A binder for this site on a Rap1a immunity protein domain-containing protein from Pseudomonas faces a problem of mixed chemistry. Acidic and basic side chains lie among aromatic and small nonpolar ones, across helices and loops, and any polar group that is buried needs a partner in exchange for the water it loses. The binder here is a nanobody, altered by one replacement per step, each judged against the best design so far, called the working design. All structures, and all outcomes assessed at their interfaces, are computed rather than measured.

The target sequence is: MIKRIGLIALVSLLSCGQALADGHNLLMACKMIGQKIPTDDYSAFESGLCIGLVQGVRQTLVAYADLLPKEQRICVSPAVNNKDSVRIVVNYLEAHPNQLYLPETTLAIQAHREAFFCK

The starting nanobody is: QVQLVETGGGLVQAGGSLRLSCAASGRTYAINSMAWFRQAPGTEREFVALIDWDGDTKYADSVKGRFVISRDNDKNMAYLQMNSLKSEDTAIYYCGAANFDASYKPNDLDLYQYWGQGTQVTVSS

Backbone model:
Amino acid sequence: MIKRIGLIALVSLLSCGQALADGHNLLMACKMIGQKIPTDDYSAFESGLCIGLVQGVRQTLVAYADLLPKEQRICVSPAVNNKDSVRIVVNYLEAHPNQLYLPETTLAIQAHREAFFCK
Amino acid sequence: QVQLVETGGGLVQAGGSLRLSCAASGRTYAINSMAWFRQAPGTEREFVALIDWDGDTKYADSVKGRFVISRDNDKNMAYLQMNSLKSEDTAIYYCGAANFDASYKPNDLDLYQYWGQGTQVTVSS
Repeated sequence: MIKRIGLIALVSLLSCGQALADGHNLLMACKMIGQKIPTDDYSAFESGLCIGLVQGVRQTLVAYADLLPKEQRICVSPAVNNKDSVRIVVNYLEAHPNQLYLPETTLAIQAHREAFFCK
Repeated sequence: QVQLVETGGGLVQAGGSLRLSCAASGRTYAINSMAWFRQAPGTEREFVALIDWDGDTKYADSVKGRFVISRDNDKNMAYLQMNSLKSEDTAIYYCGAANFDASYKPNDLDLYQYWGQGTQVTVSS
């Protein structure tokens, strides 16, 4: 009984315990976008990961706004683009160095909620 | 989250100059566009000038060549240098700010997330 439950719980923990990229990874990737000449293919790839993540976070928050409490929503005018999202995320991360251990998606969500709050 | 405070208003003779300052405090690290608006009695608040984080500017036609907007990102300040003042420049001047680039529609009041309380500018004939 106990060994079987322990094995099931261990398998569940292994499935849920995957490492997540954190704020250090996100900050590094998003700062590469400011470079005029990529140093290598890795820099171009990391820039793409940054843009994809911030665009995905922003659009998901907008798409699911009706299912969120007001304080968790964002309000985004048509003028807001990926450059804006990258900027507010980088600036948020630089302003919160003690939080960079948090998952990158958590930090991107927090940055968007703070920057694009609803009136 | 962010407070904007305007200073530098006052009484000035036509043809004179005045410099307005807008100080931002609080969680200022996300501010992109900073802008000046003005409102005379019985009118709507009208756009004067905008500067974005990168230093790019836009001006209303009525002030081009006379007013200069600038900013100091390290101090979280925006400035409006007003030269060759006319009586029609008399208004309350408001500082507005947005956490994104509002230069797409700089005169759309709904784009600005933060507002100051305003400073009076009076230009005597």

Residues are numbered sequentially along each chain, not by an antibody scheme.

The first step puts glutamate in place of Arg27 in the binder's CDR1, and the predicted hold on the target loosens greatly. Arginine forms a salt bridge with the target's Glu114, whereas the variant cannot be placed reliably. Reversing the charge probably turns attraction into repulsion, and Arg27 is kept.

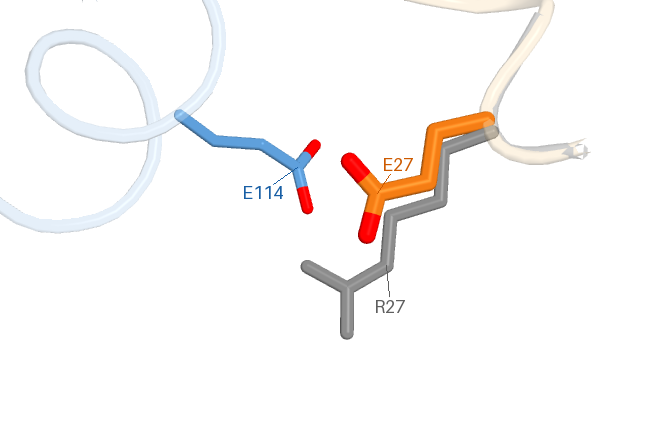
Glutamate (orange) in place of Arg27 (gray) is laid onto the earlier design's pose, with the target's Glu114 in blue. Each close-up shows one of several predicted models, with close polar atoms joined by dashes; the text goes by what most predictions agree on, which may be fewer bonds.

Arginine in place of Tyr29, also in CDR1, is expected to leave the nanobody far less able to bind. Tyrosine lies against the target's Asn91, Tyr92, Ala95, His96 and Glu114, hydrogen bonding to Glu114 and, through its backbone, to Asn91. The variant has no dependable binding mode, perhaps because a flexible, charged chain cannot cover this helical surface as the ring does.

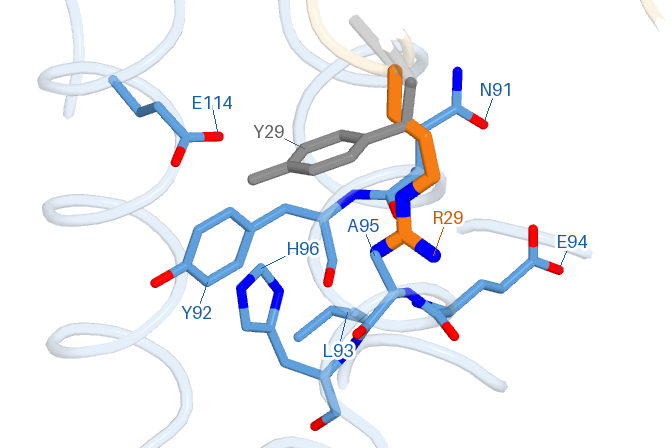
Arginine in place of Tyr29 is laid onto the earlier pose, near the target's Asn91, Tyr92, Ala95, His96 and Glu114.

With tyrosine in place of Asn99 in CDR3, the design is modelled as a much weaker binder. Asparagine rests on the target's Ala115 and hydrogen bonds to its backbone. The large ring may not fit so close to the main chain, although the variant's position is too uncertain to show this.

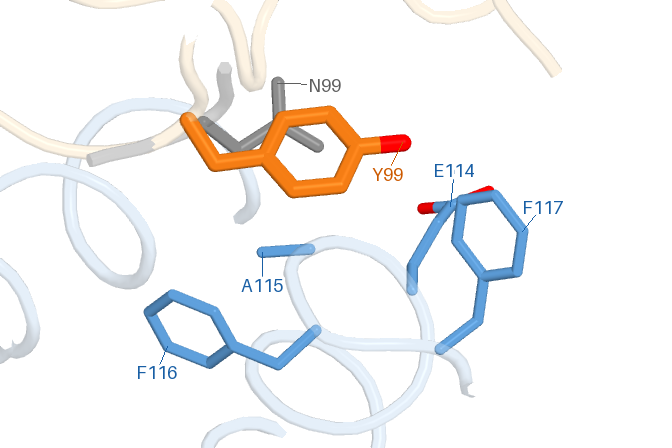
Tyrosine in place of Asn99 is shown with the target's Glu114, Ala115, Phe116 and Phe117.

For threonine in place of Asp54 in CDR2, the prediction is reduced binding. Aspartate pairs with the target's Lys83, while the uncharged threonine finds no lasting partner. In CDR3, Phe100 also loses contact with the target's Ala79 and Asp84, and Asp101 loses its backbone hydrogen bond to Asp84. The cost may lie in these more distant losses, so it cannot be assigned to the salt bridge alone. Asp54 stays.

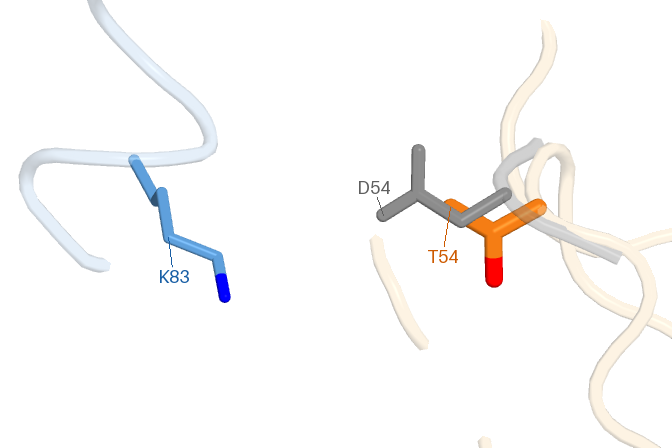
Threonine in place of Asp54 is shown with the target's Lys83.

When valine stands in place of Ala30 in CDR1, the computed grip slackens sharply. The alanine backbone hydrogen bonds to the target's Arg87, and no trustworthy complex emerges with valine. A branched side chain plausibly crowds a loop that must approach the target closely.

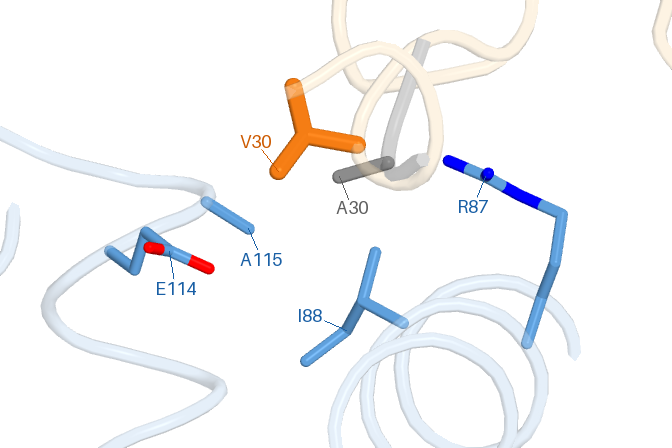
Valine in place of Ala30 appears with the target's Arg87, Ile88, Glu114 and Ala115.

Leucine in place of Phe100 in CDR3 is predicted to make the nanobody much less capable of binding. Phenylalanine covers a patch formed by the target's Ser77, Ala79, Val80, Asp84 and Phe116. The leucine variant finds no settled position, which suggests that hydrophobicity without the broad, flat ring is insufficient.

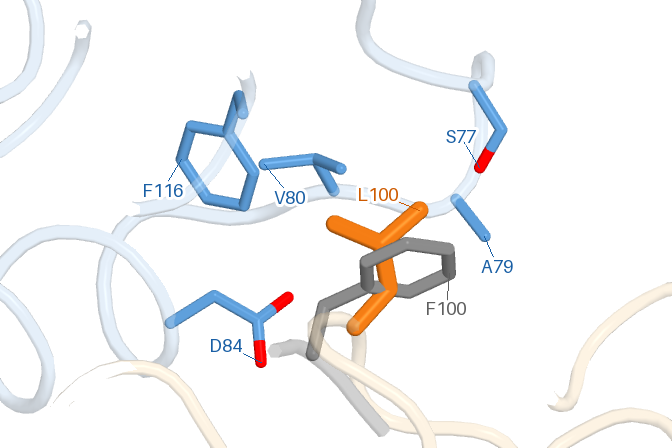
Leucine in place of Phe100 appears with the target's Ser77, Ala79, Val80, Asp84 and Phe116.

The variant with aspartate in place of Ile31 in CDR1 is by far a weaker predicted binder than the working design. Isoleucine hydrogen bonds to the target's Arg87 through its backbone. Although a carboxylate could in principle pair with arginine, no reliable arrangement results. The nonpolar side chain may help to shape the loop that presents this backbone.

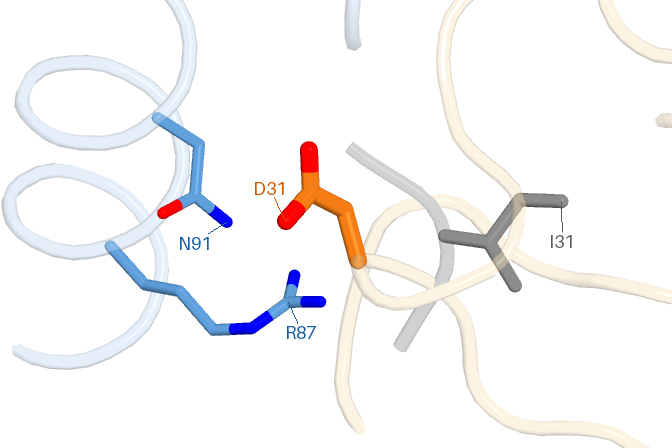
Aspartate in place of Ile31 is laid onto the earlier pose, beside the target's Arg87 and Asn91.

Glutamate in place of Asp101 in CDR3 greatly reduces modelled binding. The aspartate backbone hydrogen bonds to the target's Asp84, and the variant's placement is unresolved. Since the charge is unchanged, the length or shape of the side chain probably matters to the loop.

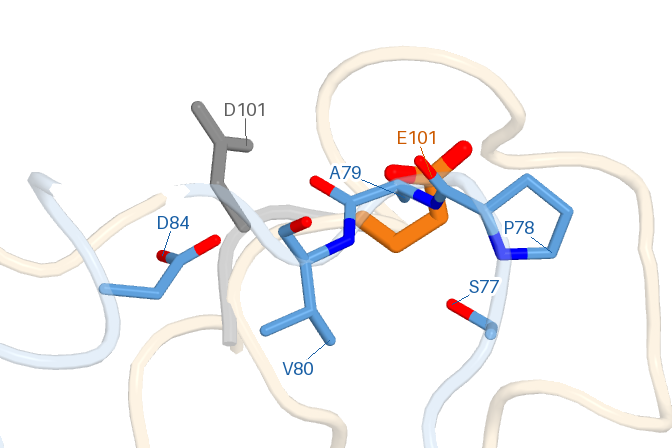
Glutamate in place of Asp101 is laid onto the earlier pose, near the target's Ser77, Ala79, Val80 and Asp84.

With asparagine in place of Asp52 in CDR2, the predicted hold tightens. Neither residue touches the target consistently, and the salt bridge from the binder's Asp54 to the target's Lys83 disappears, so the contacts do not explain the gain. They do suggest that this bridge is dispensable. The variant becomes the working design.

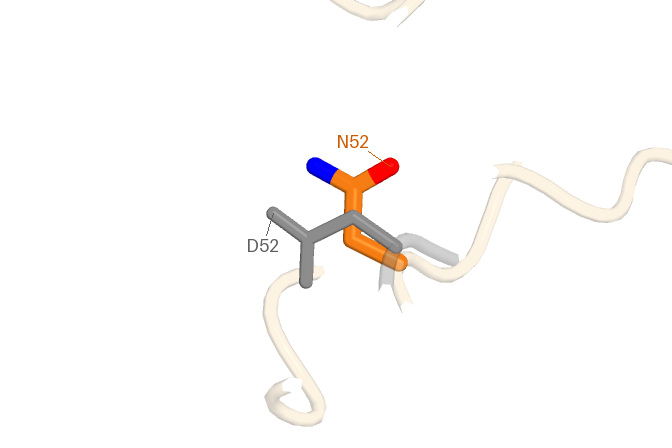
Asparagine in place of Asp52 is shown, with no target residue near enough to draw.

Leucine in place of Arg27 is expected to leave this new working design far less able to bind. Leucine cannot form the salt bridge with the target's Glu114, and the complex becomes ill defined. As both neutral and acidic replacements fare badly, the positive charge itself seems to be needed.

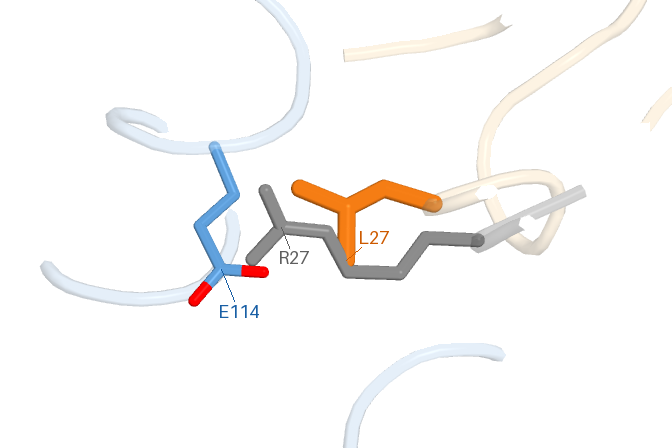
Leucine in place of Arg27 is shown with the target's Glu114.

Threonine in place of Asp101 yields a much weaker computed binder. The backbone hydrogen bond to the target's Asp84 cannot be followed in a variant so uncertainly placed. Together with the glutamate result, this suggests that aspartate's short, acidic side chain supports the local conformation.

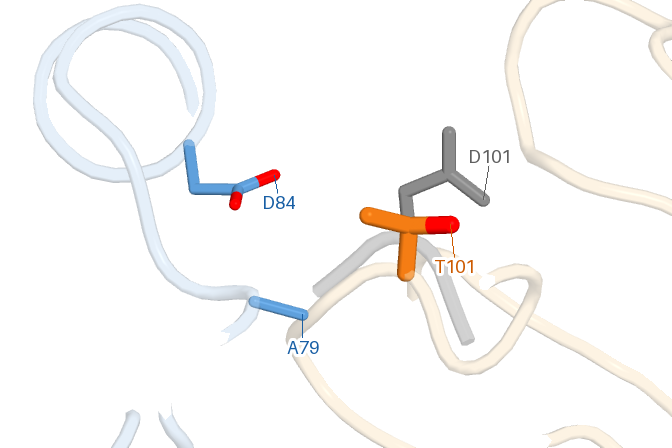
Threonine in place of Asp101 appears with the target's Ala79 and Asp84.

For methionine in place of Phe100, the prediction is a large loss of binding. The ring's fit against the target around Val80 and Phe116 gives way to no credible alternative. Flexible methionine does not stand in for it, just as leucine does not, strengthening the inference that aromatic shape matters.

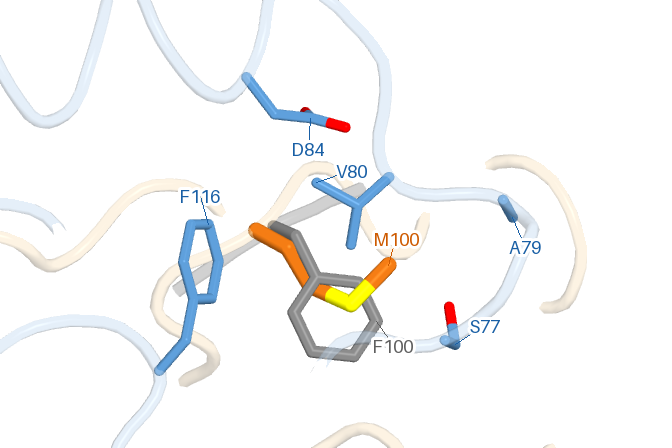
Methionine in place of Phe100 appears with the target's Ser77, Ala79, Val80, Asp84 and Phe116.

Once threonine is in place of Tyr29, the modelled hold loosens severely, and the nanobody has no clear orientation. Threonine keeps a hydroxyl but is presumably too short to reach the target's Glu114 while covering Tyr92 and Ala95. Like arginine, it lacks the ring.

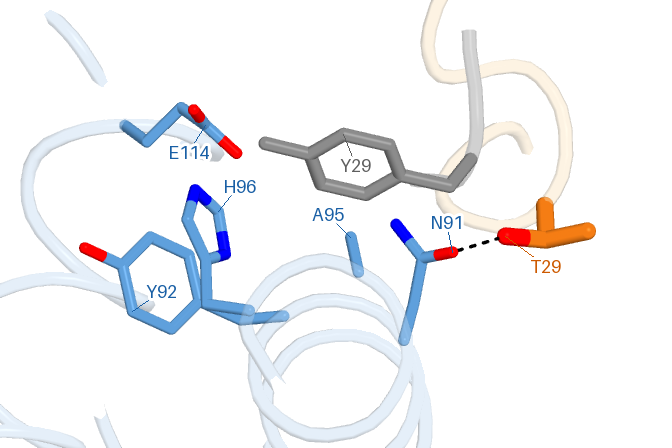
Threonine in place of Tyr29 is shown with the target's Asn91, Tyr92, Ala95, His96 and Glu114.

Leucine in place of Asp110 in CDR3 is predicted to leave the design much less able to bind. Aspartate only grazes the target's Lys119, yet the variant cannot be positioned with any assurance. So slight a contact does not account for the loss, which may reflect a role within the loop. Asp110 is retained.

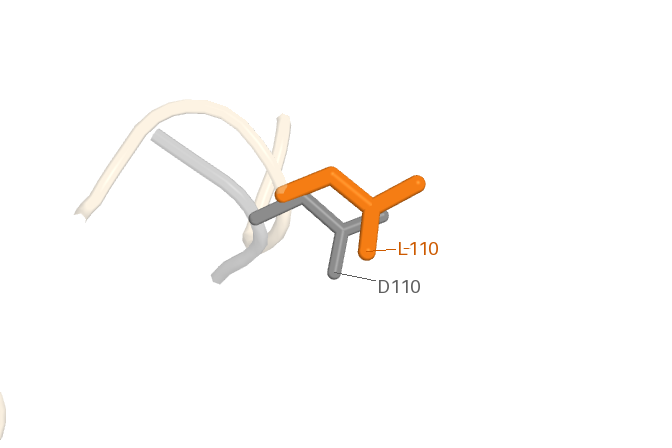
Leucine in place of Asp110 is shown, with no target residue within drawing range.

Serine in place of Tyr104 in CDR3 gives a stronger predicted binder than the working design. Tyrosine leans on the target's Ala79, which serine only brushes. Less contact does not itself explain a gain, but a small polar residue may let the loop settle more easily. The replacement is kept.

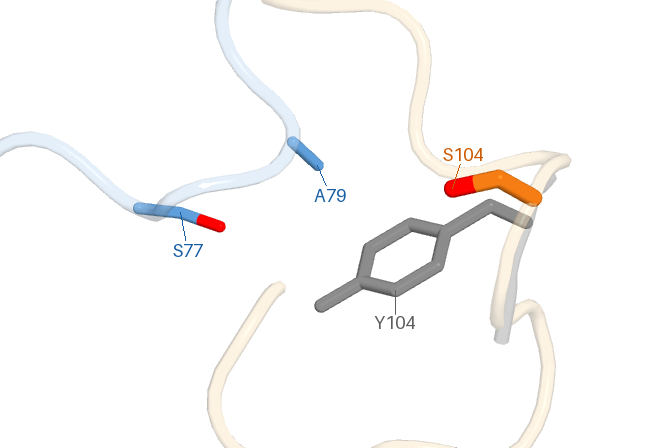
Serine in place of Tyr104 appears with the target's Ser77 and Ala79.

The best design overall carries Asn52 and Ser104, has a confidently modelled interface, and is predicted to bind far better than the start.

Its sequence is: QVQLVETGGGLVQAGGSLRLSCAASGRTYAINSMAWFRQAPGTEREFVALINWDGDTKYADSVKGRFVISRDNDKNMAYLQMNSLKSEDTAIYYCGAANFDASSKPNDLDLYQYWGQGTQVTVSS

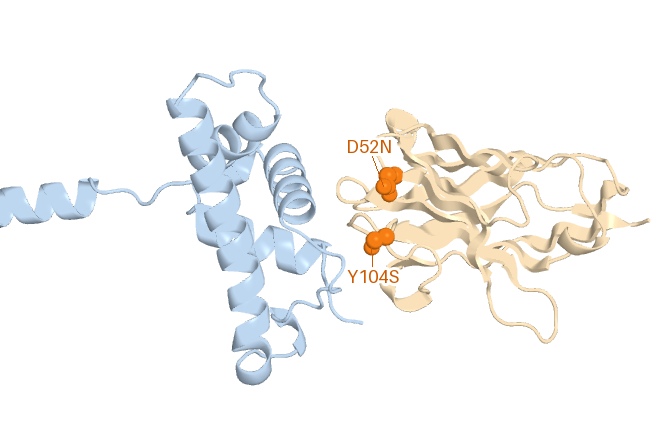
The whole final complex has the target in pale blue, the binder in pale orange and the side chains that differ from the start as orange spheres.

The predictions favor a binder that engages this target chiefly through CDR1 and CDR3. In CDR1 they favor a positive charge at position 27 opposite the target's Glu114, tyrosine at 29 against the helical surface, and a small residue at 30 beside a nonpolar one at 31, with their backbones bonded to the target's Arg87. In CDR3 they favor a compact amide at 99 against the target's Ala115, an aromatic ring at 100, and aspartate at 101 and 110. Further contacts, untested by replacement, run from the binder's Asn32 and Trp53 to the target's Arg87, from Tyr112 to its Lys119, and from Gln113 and Tyr114 to its Phe117. The predicted gains lie outside this core, in a neutral amide at 52 and a small polar side chain at 104. The changes to avoid are removing the rings at 29 or 100, losing the charge at 27, adding bulk at 30 or 99, placing threonine at 54, and treating a side chain as free to vary merely because it makes little direct contact.